# Side-chain changes in a minibinder for an oxidoreductase subunit

The target is the alpha subunit of a 2-oxoacid:acceptor oxidoreductase from Bacteroidota, or possibly one domain of it.

Target sequence: MYGDKDDAELLIVGFGSTFGHLYSAMEELRAKGRKAAIAQFKYINPLPANTSEVLKRYPKVVVAEQNMGQLATYLRSKVDGFVPEQFNQVKGQPFVVSELVEAFGRMFTD

Starting binder sequence: SYNMLANKIDRQANYLDLDEIKKFSKKALKESGLFSKKEIKSILKKGDKLAQKFIKDDNADLNDKEDRKKAVSVFAQGVIRQAELALENQ

Backbone model:
Amino acid sequence: MYGDKDDAELLIVGFGSTFGHLYSAMEELRAKGRKAAIAQFKYINPLPANTSEVLKRYPKVVVAEQNMGQLATYLRSKVDGFVPEQFNQVKGQPFVVSELVEAFGRMFTD
Amino acid sequence: SYNMLANKIDRQANYLDLDEIKKFSKKALKESGLFSKKEIKSILKKGDKLAQKFIKDDNADLNDKEDRKKAVSVFAQGVIRQAELALENQ
């Protein structure tokens, strides 16, 4: 867990090699006064024992992945009542931090 | 171009350690022709600051391979983002 672990309004969920992109975006959101945290998975089978607790603790969760939503679908299959926001980038290009900041920024309620 | 620069640094973050990615990023920024010497120093300093924040605030264990990789990735994305912002301010 990274960022505003106790009081995040938005939890950003990632997997594997996307961490640097997500961390940079989170820190920009935090610099603007937003409360955000990251949960980054290394392994998803089996899921860590506390996964359901973590995913349900925050008002809003976004799953960010470089595919059509396979991680979000998997987590929904394992965690009852979990319906996250999704950021899915299907191109063969890495995440762009400015795009992450814009997309995640829209998920906060003012 | 900025996109070529960003792709170069992003790809190398998968293979280089923290010292190596700093040197590579400096060289890539210079070769791009997009930035002054002063801008390059600022971009690298801000990228390093972000990586050091990750290491300090999140108790990264640099004896752990995965935490080292995360630190490198954070540096790389910090540099890429600061380069983008520098171009916008020109």

All structures here are computed, and the effects on binding are predictions that no experiment has tested.

## 1. K53P

The starting design is the first incumbent, the best design so far. Its K53, in helix 3, lies against target E27 and forms a salt bridge with it, close to the like-charged target R30. By the model's reckoning, the K53P variant is a far weaker binder than the incumbent.

No reliable bound arrangement emerges. Proline has no charge to offer E27, and because it lacks a backbone NH, it probably disturbs the helix as well.

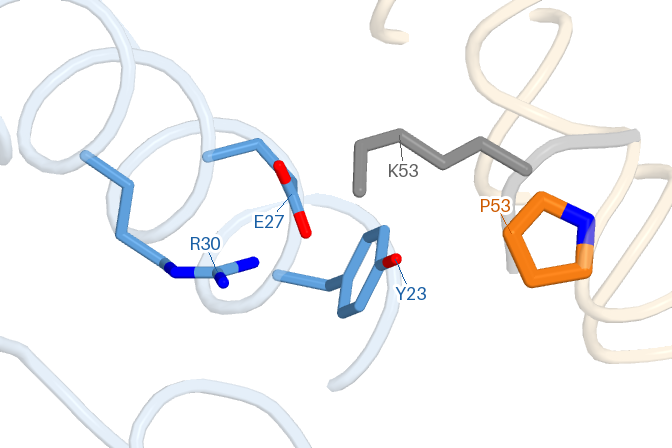
K53P near target Y23, E27 and R30, with the old side chain in gray, the new in orange and target residues in blue. Dashes in these pictures mark polar contacts in a single prediction; the text follows the consensus of the predictions, so the two can differ.

## 2. R81Q

Binder R81, in helix 4, rests against target E28, V97 and S98 and makes a salt bridge with E28. Were the binder to take on R81Q, the predicted result would be a large loss of binding.

Glutamine still touches V97 and hydrogen-bonds to E28, but the charge pairing and the S98 contact are gone. A shorter, neutral side chain seems a poor substitute beside this carboxylate.

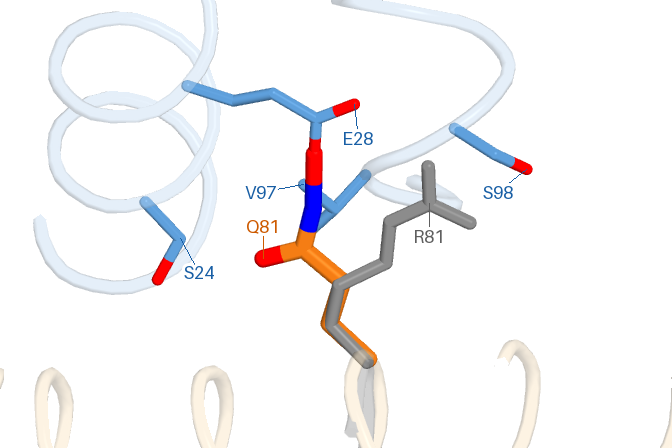
R81Q with target S24, E28, V97 and S98.

## 3. D58N

Binder D58, in helix 3, contacts target Y2 and hydrogen-bonds to target Y23. The model says D58N strengthens the interface, and this variant becomes the incumbent.

Asparagine keeps the Y2 contact but gives up the hydrogen bond. Binder K70 now leans on Y2, while binder L50 loses touch with Y23. These shifts do not clearly explain the gain. One possibility is that shedding a negative charge, with little alteration in shape, suits the target's aspartate-rich N-terminal stretch.

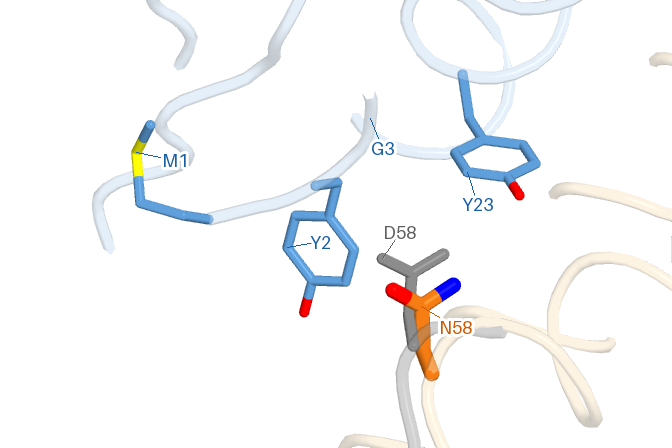
D58N with target M1, Y2, G3 and Y23.

## 4. K70G

Binder K70, in helix 4, lies along target Y2 and F19 and hydrogen-bonds to Y2. On evaluation, the K70G variant is predicted to bind far more weakly than the incumbent.

Glycine only grazes F19, and binder K53 fits less closely against target E27. Lysine's long hydrocarbon stem can cover aromatic rings, so removing it probably leaves this patch exposed.

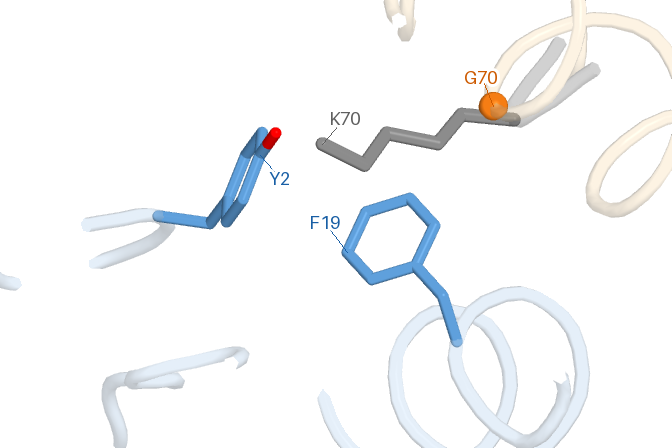
K70G with target Y2 and F19.

## 5. Q77Y

Binder Q77, in helix 4, sits against target G20 and H21 and hydrogen-bonds to H21. The model rates the Q77Y variant a much weaker binder than the incumbent.

Tyrosine reproduces those contacts, hydrogen bond included, but binder D10 in helix 1 loses its own hydrogen bond to H21. The bulky ring may upset the polar arrangement around the histidine.

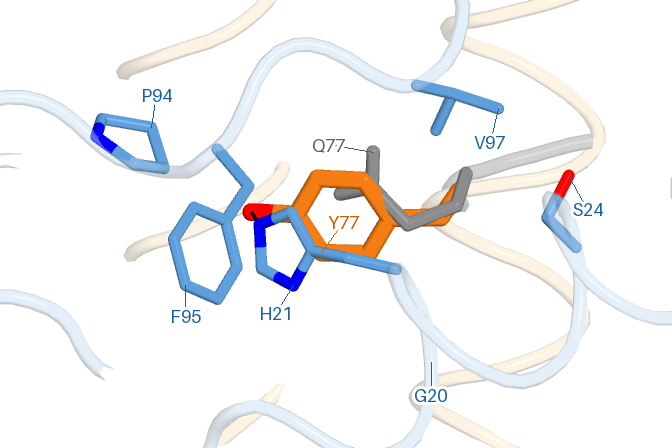
Q77Y with target G20, H21, S24, P94, F95 and V97.

## 6. G78Y

Binder G78, in helix 4, makes no persistent contact with the target. With G78Y, the expected result is a severe loss of binding.

The complex can no longer be modeled with confidence, so there are no new contacts to interpret. Tyrosine may simply not fit, either against the target or among the binder's own helices. A glycine without contacts does not necessarily mark free space.

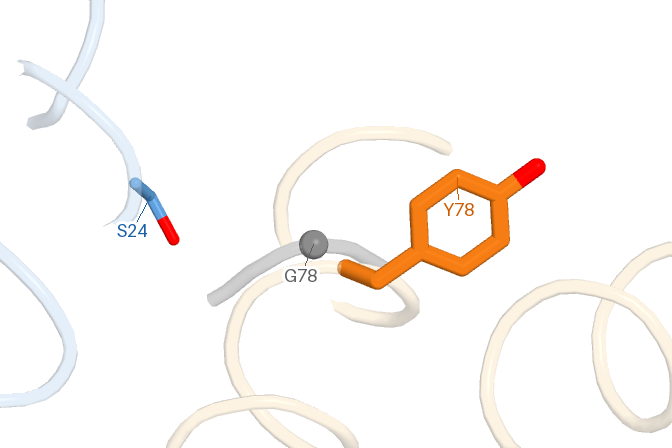
G78Y with target S24.

## 7. Q77F

This change again replaces binder Q77, the glutamine that touches target G20 and hydrogen-bonds to target H21. The model says Q77F greatly weakens the interface.

Phenylalanine touches both residues but cannot make the hydrogen bond, and the bond from binder D10 to H21 disappears too. Since tyrosine keeps its own bond and also fares badly, the likelier common cause is the ring's bulk and its effect on D10.

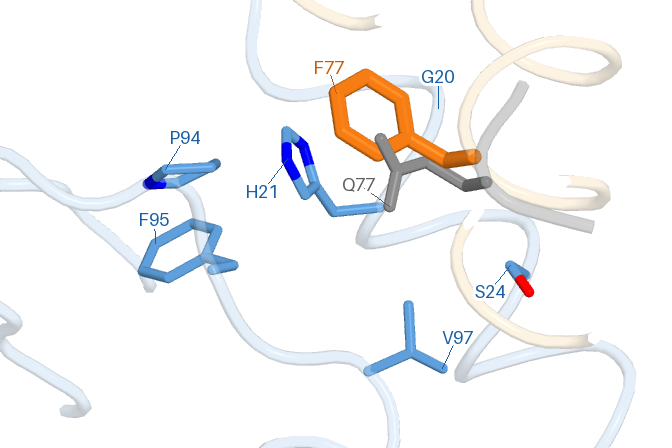
Q77F with target G20, H21, S24, P94, F95 and V97.

## 8. K70I

Isoleucine takes the place of binder K70, which covers target Y2 and F19 and hydrogen-bonds to Y2. Once evaluated, this variant is expected to bind much more weakly than the incumbent.

The model finds no dependable way to seat it on the target. Isoleucine is hydrophobic, but it is short and branches next to the backbone. Like glycine, it presumably lacks the reach that lysine provides.

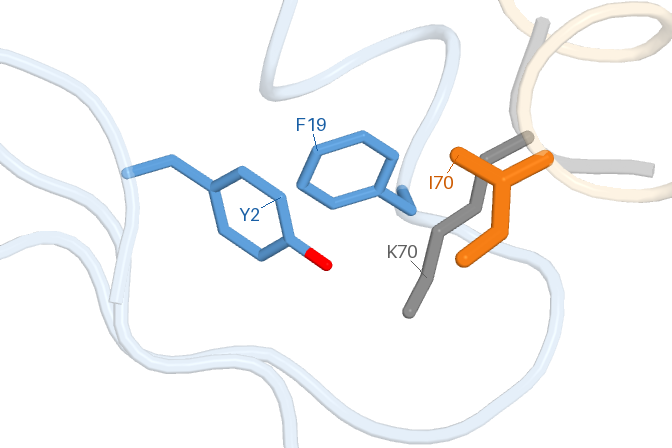
K70I with target Y2 and F19.

## 9. D57E

Binder D57, in helix 3, lies near target E27, which is also negatively charged. By the model's reckoning, the D57E variant is about as good a binder as the incumbent, and the change is not carried forward.

The longer glutamate reaches target R30 to form a salt bridge, and binder L50 regains contact with target Y23. The like charge of E27 remains close, however, and may offset these additions.

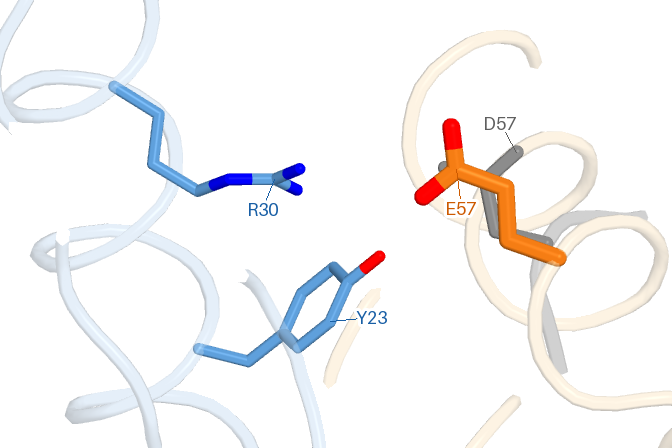
D57E with target Y23 and R30.

## 10. E84L

Binder E84, in helix 4, only brushes target S98. Were the binder to adopt E84L, the predicted result would be a large drop in binding.

Leucine finds no lasting partner. Binder N58 gains a hydrogen bond to target Y23, but binder L50 leaves target S24 and E27, and binder K53 no longer nestles against E27. The slight local contact hardly explains the damage, and the distant losses suggest that the binder settles differently.

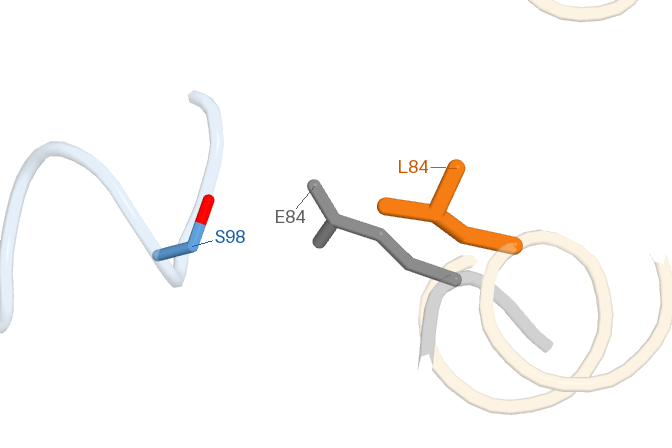
E84L with target S98.

## 11. K70L

Leucine now replaces binder K70, whose stem and amino group engage target F19 and Y2. The model says K70L weakens the interface, though less drastically than glycine or isoleucine.

Leucine holds on to F19 but loses Y2 altogether. Together, the three substitutions suggest that covering F19 preserves part of the interaction, while spanning both rings takes a long, flexible side chain.

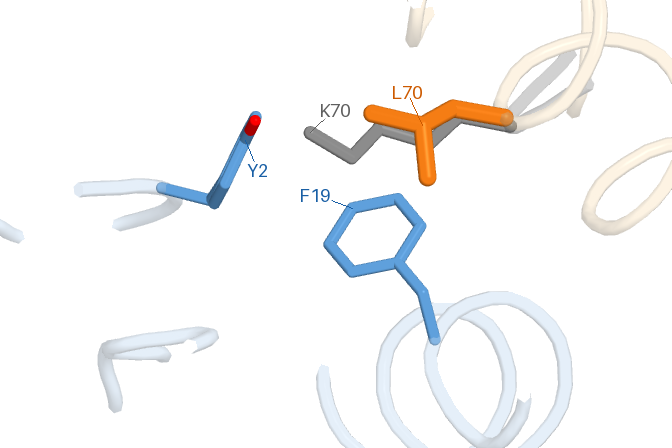
K70L with target Y2 and F19.

## 12. S73E

Binder S73, in helix 4, hydrogen-bonds to the backbone of target G20. In the evaluation, the S73E variant is predicted to bind more weakly than the incumbent.

Glutamate also bonds to that backbone, but binder K70 loses its hydrogen bond to target Y2. Because G20 has no side chain, the binder can approach closely here, and a larger, charged residue may crowd the junction.

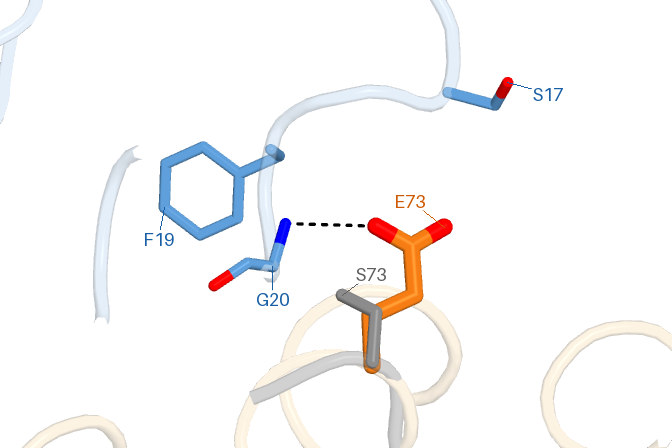
S73E with target S17, F19 and G20.

## 13. K53D

This change reverses the charge of binder K53, the salt-bridge partner of target E27. The model ranks the K53D variant as a far weaker binder than the incumbent.

Aspartate makes no stable target contact, even with target R30 nearby. Binder L50 loses target S24, and binder D57 moves away from E27, as though helix 3 had drawn back. Aspartate and proline both forfeit the salt bridge, which points to the value of a long, positive side chain here.

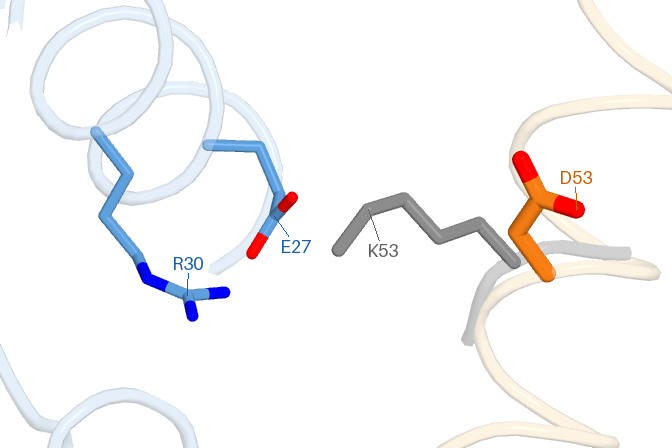
K53D with target E27 and R30.

## 14. N58F

Binder N58, introduced by the third variant, rests against target Y2. If the binder took on N58F, the modeled result would be a loss of binding.

Phenylalanine contacts target F19 and Y23 instead, and binder L50 and the backbone of binder F54 gain contacts with Y23. In exchange, F54 loses Y2, and binder E66 loses its salt bridge to target K42. Neutrality alone is apparently not enough at position 58, where a large ring seems to rearrange useful contacts.

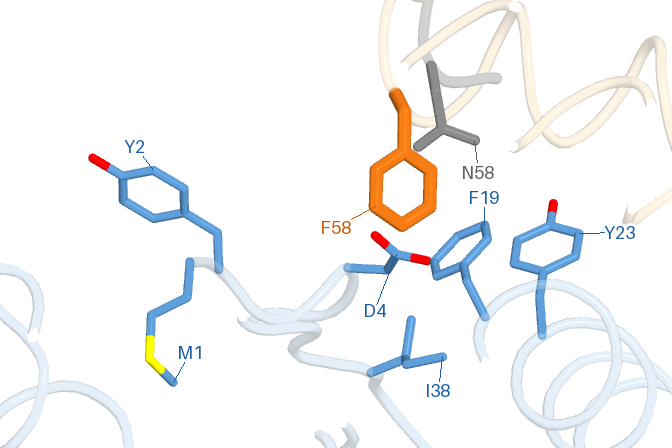
N58F with target M1, Y2, D4, F19, Y23 and I38.

## 15. R81I

Isoleucine replaces binder R81, which pairs with target E28 and reaches across target V97 and S98. The model says R81I sharply weakens the interface.

The variant yields no trustworthy complex. A hydrophobic side chain might suit V97, but it offers E28 nothing. As with glutamine, the likely problem is the loss of arginine's charge and length.

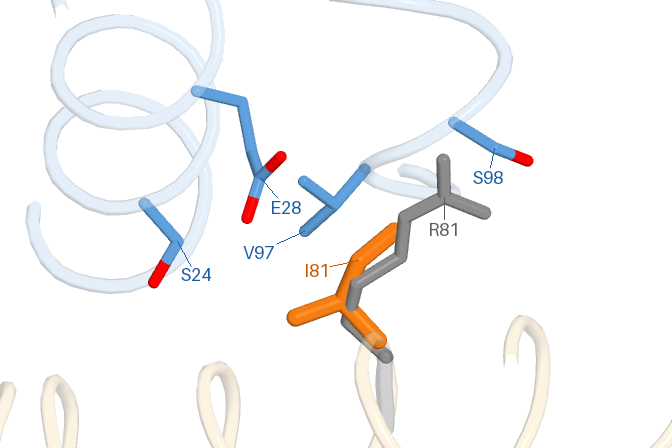
R81I with target S24, E28, V97 and S98.

## 16. L50F

Binder L50, in helix 3, lies against target S24 and E27. When evaluated, the L50F variant is predicted to bind about as strongly as the incumbent, which stays in place.

Phenylalanine keeps those contacts and adds target Y23, while binder D10 settles against target H21. Binder K53, however, loses its contact and salt bridge with E27, along with its unfavorable closeness to target R30. The added packing plausibly balances the lost charge pair.

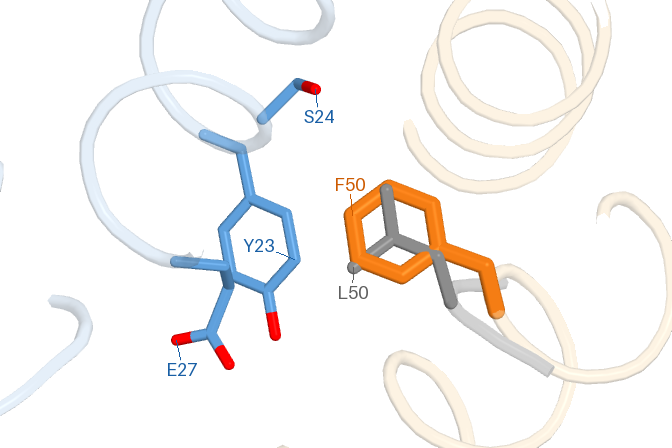
L50F with target Y23, S24 and E27.

## 17. S73G

This change removes the side chain of binder S73, the hydrogen-bond partner of the target G20 backbone. By the model's reckoning, the S73G variant is a stronger binder than the incumbent, and takes its place.

Glycine makes only glancing contact with G20, and binder D57 is no longer close to the like charge of target E27. Glutamate keeps the hydrogen bond and fares worse, whereas glycine drops it and fares better. Small size therefore seems to matter more than the bond, perhaps because it lets the helices fit together more comfortably.

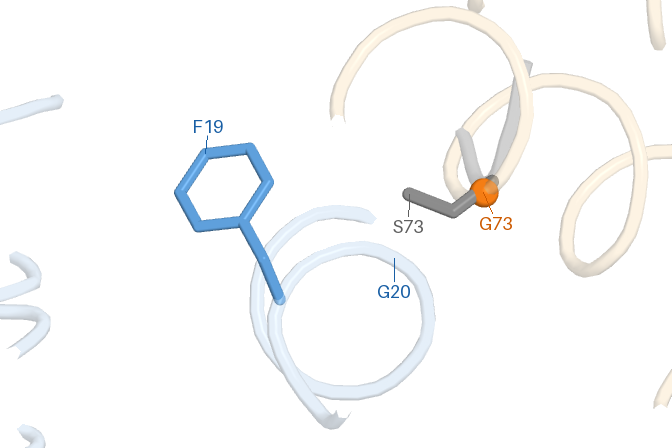
S73G with target F19 and G20.

## The resulting design

The best design overall carries D58N and S73G. It is predicted to bind far better than the starting design, and its interface is modeled with confidence.

Final binder sequence: SYNMLANKIDRQANYLDLDEIKKFSKKALKESGLFSKKEIKSILKKGDKLAQKFIKDNNADLNDKEDRKKAVGVFAQGVIRQAELALENQ

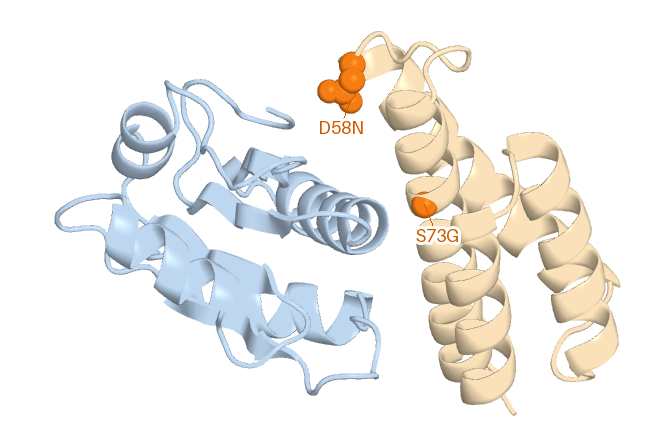
The final complex, with the target in pale blue, the binder in pale orange and the changed positions, D58N and S73G, as orange spheres.

## What this target wants from a binder

The predictions favor covering the target's aromatic patch of Y2, F19 and Y23. Binder F54 and V74 supply hydrophobic surface there, although neither is varied in this series. Position 70 calls for lysine's reach across Y2 and F19, and position 58 does best with a compact, neutral amide.

The target's E27 and E28 favor long, positive partners, binder K53 and R81. Proline or aspartate at 53, and glutamine or isoleucine at 81, bring large predicted losses. Binder E66 provides a complementary charge for target K42.

Around target G20 and H21, the predictions favor little bulk: glycine at binder positions 73 and 78, and glutamine at 77, which shares H21 with binder D10. Binder E84, which hydrogen-bonds to target S98 in the final design, is better kept than replaced by leucine. Position 50 tolerates leucine or phenylalanine, and position 57 either acidic residue.

The changes to avoid, by these predictions, are aromatic rings at binder positions 58, 77 and 78, glutamate at 73, and shorter side chains at 70. Both favored changes give up a hydrogen bond, so fit and charge appear to be better guides here than the mere presence of a contact.